Engineer: The target is bacterial very short patch repair endonuclease: MSPEKRSAVMARIKGRDTGPERAVAEALRARGWDFETHARDLPGRPDILFREAGVAVFVDGDFWHGWKFPQWKDKLSEKWEAKIEANRQRDARNFRRLRRAGWRVVRIWEHQIGRDLPACIARIESLLPPCDGACIGSVTTRG

The starting design is a 64-residue minibinder: PPPPPPPEPDAEEYLELGRELRRAIREIRRRARRYDRNFRFYGFIARIFFNPLREARELARALQ

Folding the sequences together gives this model.
């Protein structure tokens, strides 16, 4: 297998499926939120970042990030078990670093998006300040 | 700056993973059919393994 063909196939596979992340981002934009995506300046490179609100959101795959890994790690060879465990430990370090720096960290698993995207959005919104006219209406425009 | 993400598996490793997961799923499914109480565990595992299996299958087809 040529290195060029292998690289092209792997890039296509890795770039093909941002579905869960895109679904969350589109739902948030439809509700009027502004945010950054793929923030490279923070530990773990959060998928969605509300910088002024201090909220970092990770949309994580169940397999690669080890959703309930102790319950299924024995189904993997030692090599792959070690890779998933390393991912889990790195995630924990990144989340700890973010939280120490004052960030609120929200992790959303891909199966949770498939089950109930509105609930995922509500979790994110519960950490954000109000962005609608409620604040404006309470200050100036009631007359 | 934050540390870079770990290296992704190469194409051959990804195909190996796909074969390993397929074998594991077959075994778990066989146990679930044999012992009804394992049905929820099969569904749980199948959900977790589905995306990497699909990706490994797509890679195998792309390399043919």
């Amino acid at each position: 297998m040529s290195p060029e063909k292998r690289s092209a196939v792997m890039a296509r596979i890795k770039g093909r499926d941002t579905g869960p992340e895109r679904a969350v981002a589109e739902a948030l934009r439809a509700r009027g939120w502004d945010f950054e995506t793929h923030a490279r300046d923070l530990p773990g490179r959060p998928d969605i970042l509300f910088r002024e609100a201090g909220v970092a959101v990770f949309v994580d795959g169940d397999f690669w990030h080890g959703w309930k890994f102790p319950q299924w790690k024995d189904k993997l060879s030692e090599k792959w078990e070690a890779k998933i465990e390393a991912n889990r430990q790195r995630d924990a370090r990144n989340f700890r670093r973010l939280r120490r720096a004052g960030w609120r960290v929200v992790r959303i698993w891909e199966h949770q998006i498939g089950r109930d995207l509105p609930a995922c959005i509500a979790r994110i919104e519960s950490l954000l300040p109000p962005c609608d006219g409620a604040c404006i209406g309470s200050v100036t425009t009631r007359g | 700056p934050p540390p870079p993400p770990p290296p992704e598996p190469d194409a051959e490793e990804y195909l190996e993973l796909g074969r390993e997961l397929r074998r594991a799923i077959r075994e778990i499914r066989r146990r679930a059919r044999r012992y009804d109480r394992n049905f929820r565990f099969y569904g749980f595992i199948a959900r977790i393994f589905f995306n990497p299996l699909r990706e490994a299958r797509e890679l195998a087809r792309a390399l043919q």

What does the site look like?

Analyst: It centres on the target's aromatic F63, W64, W67, W72 and W80, bordered by basic residues such as K14, K75, K79 and R90. The binder meets it with a proline-rich N-terminal loop and two helices. All the structures and outcomes here are computed predictions, with no measurement behind them.

Engineer: What happens to the starting design with L21Y+E55Q?

Analyst: The modelled interface deteriorates sharply. Originally L21, in helix 1, rests against target F63, while E55, in helix 2, touches target I13 and sits near the like charge of target D17. The variant has no reliable placement, so its contacts cannot show which swap is responsible.

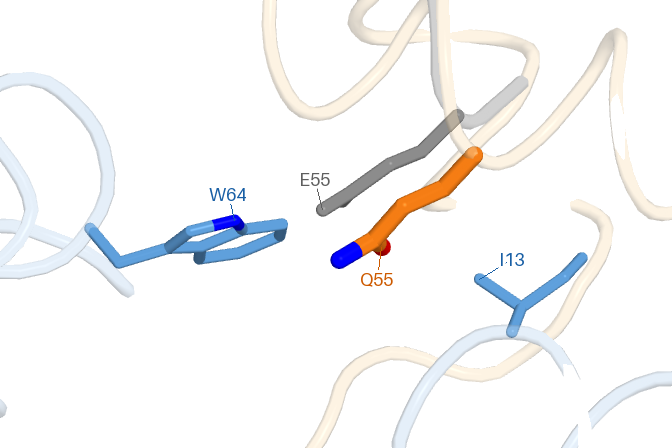
E55Q near target I13 and W64, overlaid on the earlier pose, with the old side chain gray, the new one orange and target residues blue. Here and below, any dashes link polar atoms that lie close in one sampled model; only those that persist from model to model count as bonds in the text.

Engineer: And D10Q+L21R?

Analyst: That is predicted to be strongly deleterious, leaving no dependable binding position. Loop residue D10 only grazes target M10, whereas L21 lies on target F63. Putting a charge at that hydrophobic contact is the likelier problem, though neither swap is isolated.

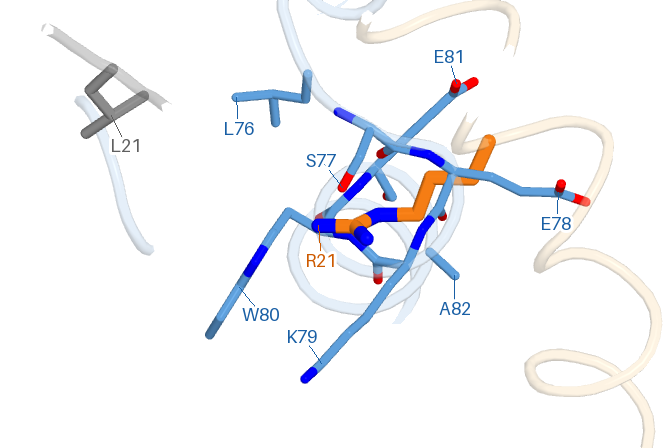
L21R overlaid on the earlier pose, with target residues L76 through A82.

Engineer: How about F44I+R47N, both in helix 2?

Analyst: It is expected to hurt badly. F44 lies against target K68, Q71 and W72, and R47 just brushes target H111. The variant's placement is uncertain, but losing the broad aromatic face plausibly costs more than losing the arginine.

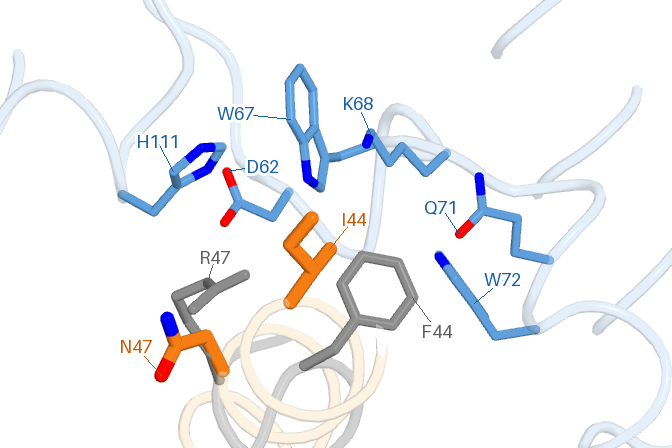
F44I+R47N with target D62, W67, K68, Q71, W72 and H111.

Engineer: What does P5I+A11N+E13L+F44K do?

Analyst: The modelled interface deteriorates greatly, and no trustworthy pose emerges. The swaps disturb P5 on target R45, A11 on target R6 and M10, and the F44 patch. Leucine also cannot keep E13's salt bridge to target K79. Any of these could contribute.

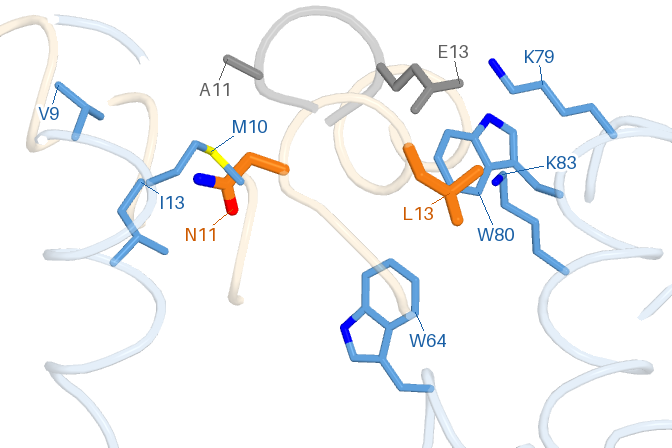
E13L and A11N overlaid on the earlier pose, with target residues including M10, K79 and W80.

Engineer: And P5G alone?

Analyst: It is predicted to be deleterious. P5 leans on target R45, while glycine finds no lasting partner, and neighbouring P6 comes off target R90. Glycine's flexibility may loosen this stretch of loop. The starting design remains the running best.

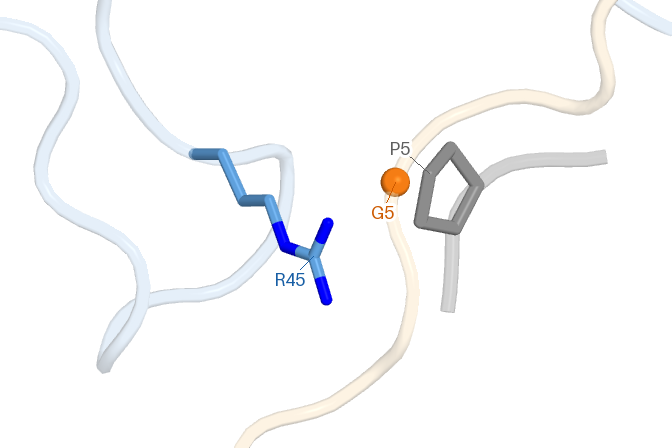
P5G beside target R45.

Engineer: What about L21M+F44W?

Analyst: The pair is expected to hurt considerably. M21 keeps leucine's contact with target F63. W44 still meets target K68 and Q71 but exchanges target W72 for W67. Binder F41 leaves target K75, although binder E8 gains a salt bridge to target K14. These modest changes don't readily explain so large a setback.

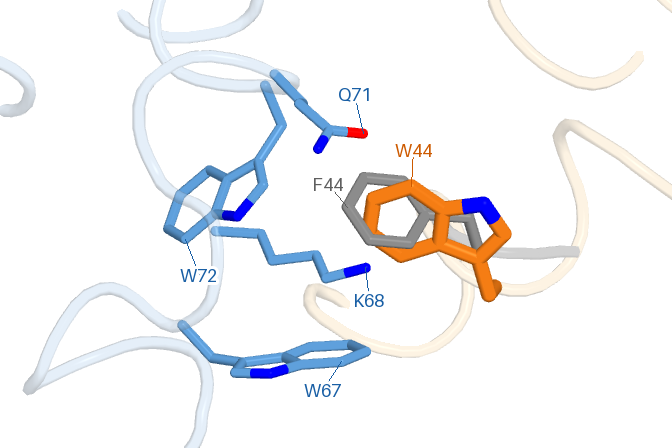
F44W among target W67, K68, Q71 and W72.

Engineer: How does P6Y+P52A fare?

Analyst: The modelled interface improves, and this becomes the running best. The binder repositions: Y6 lies against target K83 where P6 met target R90, and A52 retains proline's contact with target F63. Binder E55 gains a hydrogen bond to target W64, and binder Y14 reaches target W80, while a few other contacts lapse. Alanine may suit helix 2 better because proline lacks the backbone amide hydrogen, but the credit belongs to the pair.

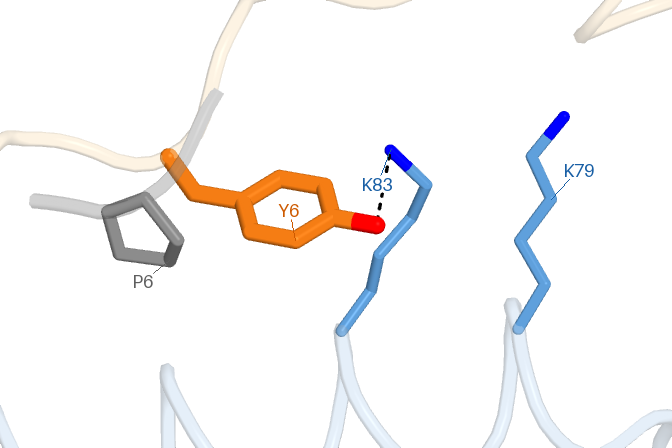
P6Y near target K79 and K83, with the old binder overlaid on the new pose.

Engineer: What does I48M do on that background?

Analyst: It is predicted to be beneficial and is carried forward. From helix 2, methionine touches the same target residues as isoleucine: D62, F63 and W72. Its flexible, unbranched chain may fit between the rings more comfortably. Elsewhere, binder F41 gains target W67, and the backbone of binder P7 hydrogen-bonds to target K83.

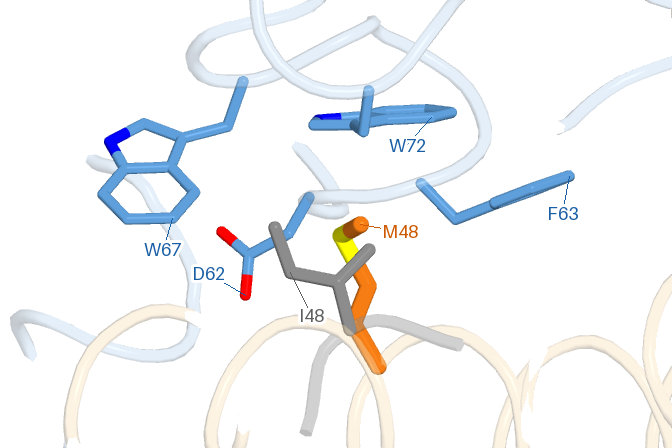
I48M with target D62, F63, W67 and W72.

Engineer: And P4R+P5G+E58R+L59F?

Analyst: Together they are expected to help, so all four enter the running best. F59 keeps leucine's contact with target I13, perhaps covering it better. R4 makes only glancing contacts, as proline did, and R58 drops glutamate's faint ones. G5 gives up proline's hold on target W64 and W80, but binder P2 now meets target W64, and binder Y6 hydrogen-bonds to target R90. P5G, unfavourable alone earlier, is thus at least tolerated in this setting.

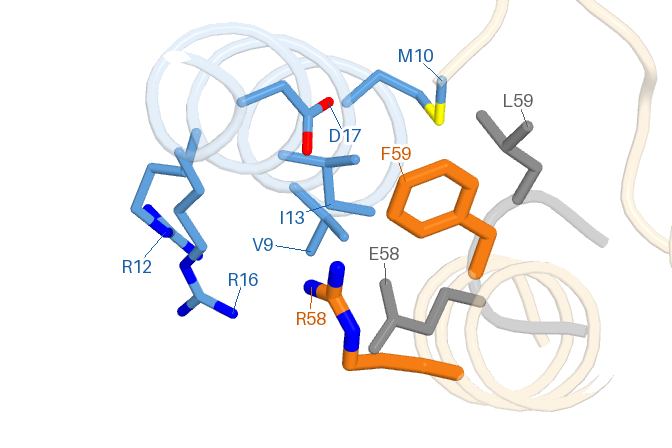
L59F and E58R with target V9, M10, R12, I13, R16 and D17.

Engineer: What comes of E13Y+E16D+F44L+A52V?

Analyst: The modelled interface deteriorates. Y13 lies on target W64 and W80 but forfeits glutamate's salt bridge to target K79, whereas D16 keeps its own. L44 only skims target W67, where phenylalanine engaged both it and target H111. V52 stays on target F63. The whole binder also moves, so the lost bridge and ring are only candidate causes.

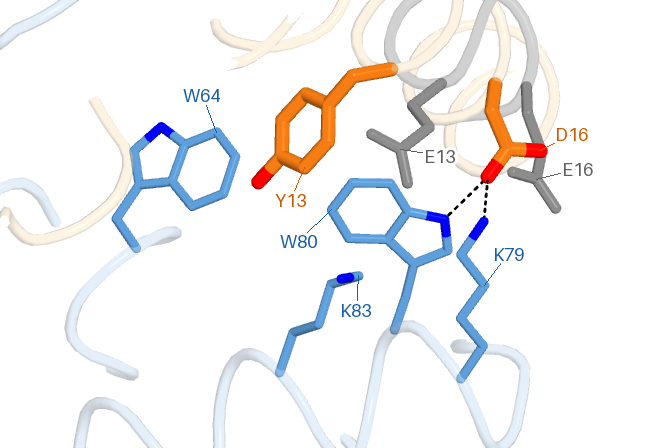
E13Y and E16D with target W64, K79, W80 and K83.

Engineer: How about N51K, in helix 2?

Analyst: It is predicted to be neutral and is not kept. N51 has no persistent partner in the running best, and lysine forms a salt bridge with target E110. That attraction may merely repay the cost of ordering and desolvating a long, charged side chain.

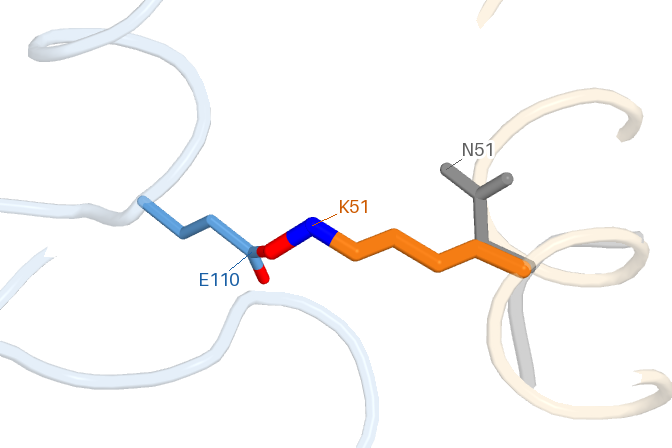
N51K beside target E110.

Engineer: What is the prediction for P3A+F49S+R58A+F59W?

Analyst: It is expected to hurt severely. F49 nestles against target F63, W72 and K75, and serine holds none of them. A3 likewise loses proline's contacts with target H65 and N87. A58 reaches target I13 and W59 adds target M10, but those gains seem unable to make up for removing a ring from the aromatic centre.

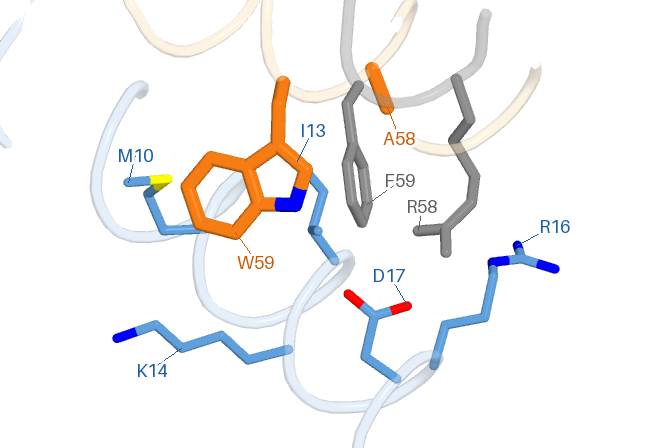
F59W and R58A with target M10, I13, K14, R16 and D17.

Engineer: And E8Q, in the loop?

Analyst: The modelled interface holds about level, and E8 stays. Glutamine loses the salt bridge to target K14, while binder R4 picks up bridges to target E21 and D47. The loop may compensate by finding other partners.

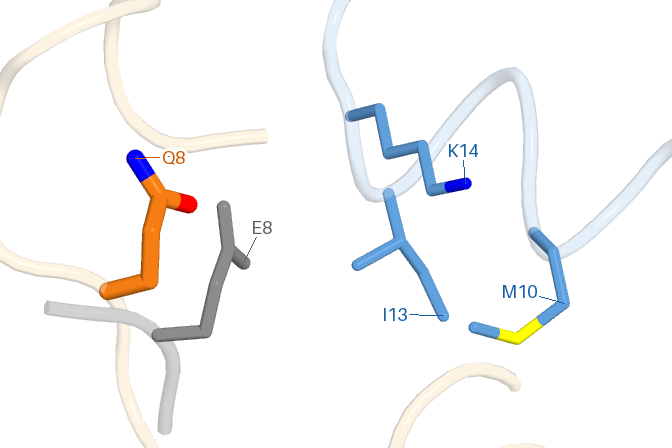
E8Q near target M10, I13 and K14.

Engineer: What about its neighbour, P7E?

Analyst: That is predicted to be neutral, so the running best is unchanged. P7 has no stable contact, and glutamate only brushes target K83 without forming a salt bridge. Having an opposite charge nearby is apparently not enough.

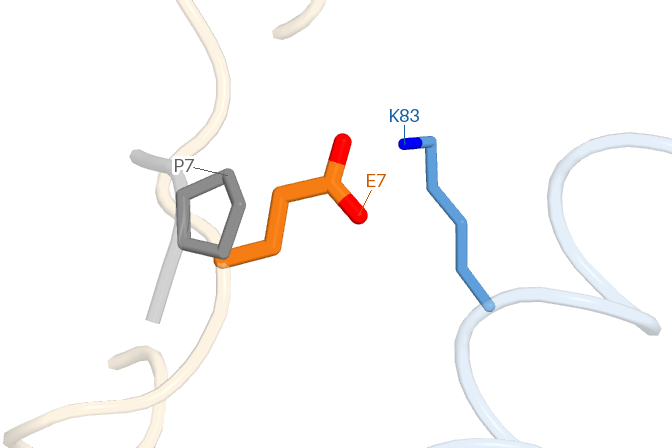
P7E beside target K83.

Engineer: What does E55Q do by itself?

Analyst: It is predicted to be deleterious. Both side chains hydrogen-bond to target W64, but a charged carboxylate may be the better acceptor for the indole NH. Binder Y6 also switches its hydrogen bond from target R90 to D91, which complicates that reading. The setback is smaller than with L21Y+E55Q, hinting that L21Y contributed there, although the backgrounds differ.

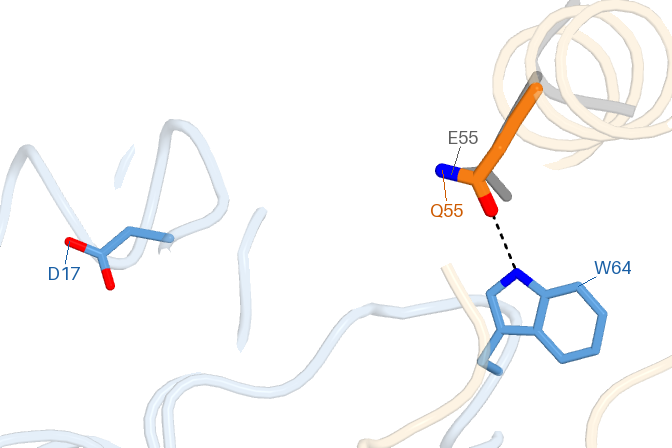
E55Q with target D17 and W64.

Engineer: How does P3S+Y6L+Y14N+M48L come out?

Analyst: The modelled interface deteriorates markedly. S3 leaves target H65 and N87, L6 cannot make tyrosine's hydrogen bond to target R90, and N14 loses the contact with target W64. L48 keeps methionine's partners even as the binder shifts. I would therefore suspect the loop and helix 1 swaps, without clearing M48L.

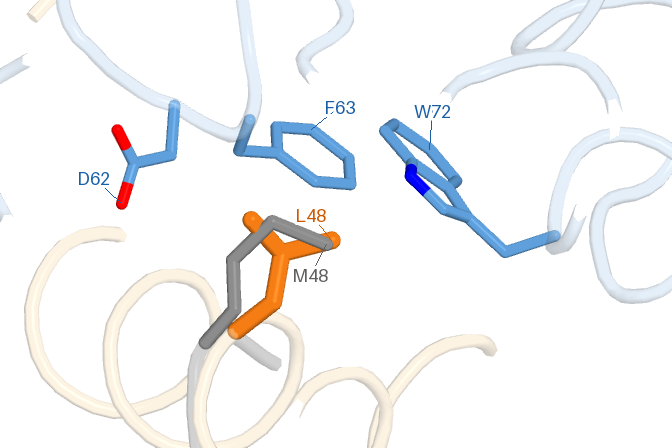
M48L with target D62, F63 and W72.

Engineer: And E20N+F49Y?

Analyst: This variant is expected to hurt. Y49 retains phenylalanine's contacts and adds a hydrogen bond to the backbone of target W72. E20 bonds to both the side chain and backbone of target S77, whereas N20 bonds to the backbones of target K75 and S77. Binder E16 also loses its salt bridge to target K79. That loss, or the cost of burying a hydroxyl, may outweigh the new bonds.

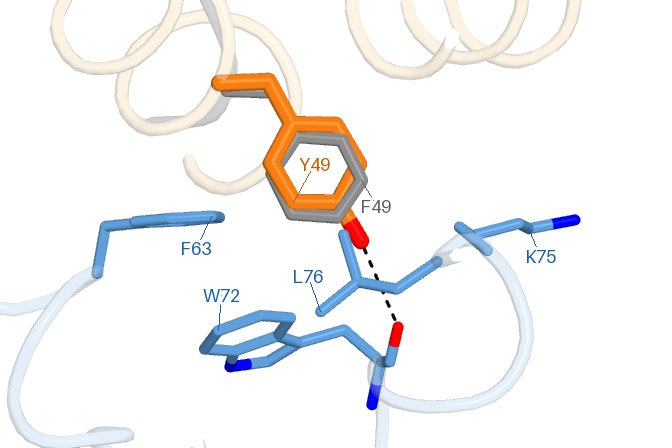
F49Y among target F63, W72, K75 and L76.

Engineer: What happens with I28V+F41Y+I45L+M48R?

Analyst: It is predicted to be highly deleterious. R48 keeps target D62 but loses methionine's contacts with target F63 and W72, and binder F49 also comes off target F63. V28 draws back from target K75, L45 stays on target W72, and Y41 trades its packing for a hydrogen bond to the backbone of target Q71. A charge amid the aromatics is a plausible cause, even with an aspartate nearby, but it is not isolated.

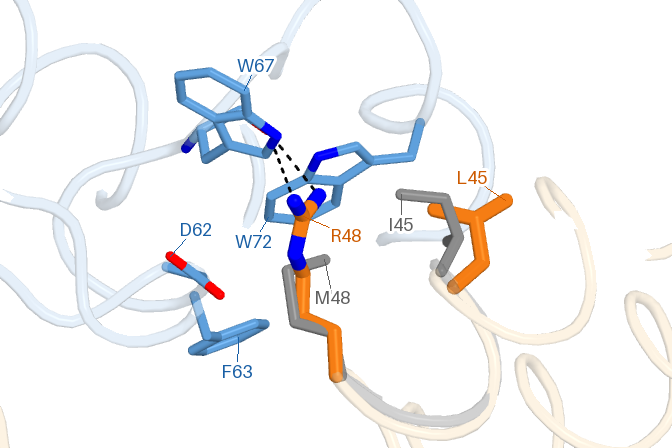
M48R and I45L with target D62, F63, W67 and W72.

Engineer: How about A24V+F41Q?

Analyst: The modelled interface deteriorates. In helix 1, V24 makes fuller contact with target K75 than alanine does. In helix 2, however, F41 spans target W67, K68 and Q71, and glutamine holds none of them. Losing that ring probably outweighs the gain.

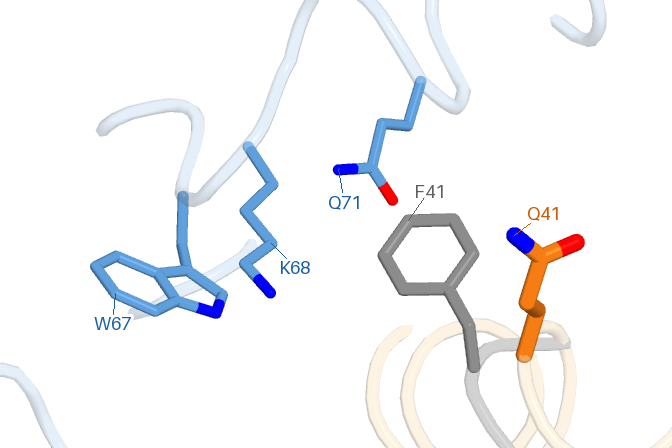
F41Q near target W67, K68 and Q71.

Engineer: Which design is best overall?

Analyst: The one carrying P4R+P5G+P6Y+I48M+P52A+E58R+L59F. Its modelled interface improves greatly over the start and is predicted with confidence. Its sequence is: PPPRGYPEPDAEEYLELGRELRRAIREIRRRARRYDRNFRFYGFIARMFFNALREARRFARALQ

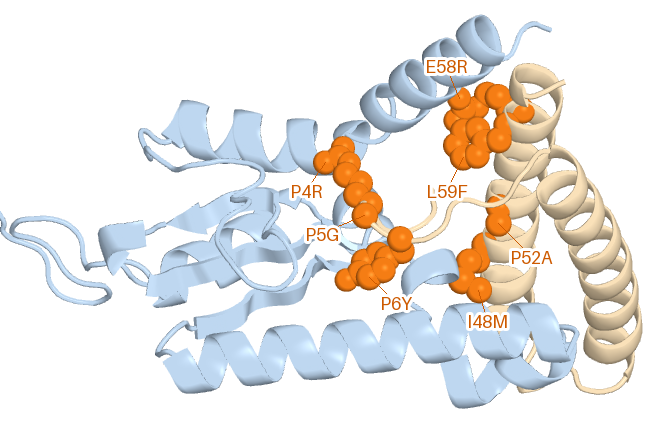
The whole final complex, with the target pale blue, the binder pale orange and side chains that differ from the start as orange spheres.

Engineer: So what does this target want from a binder?

Analyst: The predictions favor hydrophobic cover for the target's F63, W64, W72 and W80, supplied by binder Y14, L17, L21, I45, M48, F49 and A52. Methionine over isoleucine at 48 is the only gain traced to a single swap. Beside that core, binder F41 and F44 cover target W67, and binder F59 covers target I13.

Around the edge, they favor acidic side chains: binder E13 and E16 for target K79, binder E20 for target S77, and binder E55 for target W64, where even glutamine falls short. The loop seems more forgiving at binder positions 7 and 8, and an extra salt bridge from position 51 brings no predicted benefit.

They argue against putting charge at binder positions 21 or 48, or replacing the phenylalanines at 41, 44 and 49, even with other aromatics. Those warnings all come from combined swaps, so each is an inference, but together they favor keeping the packing around the target's aromatic patch intact.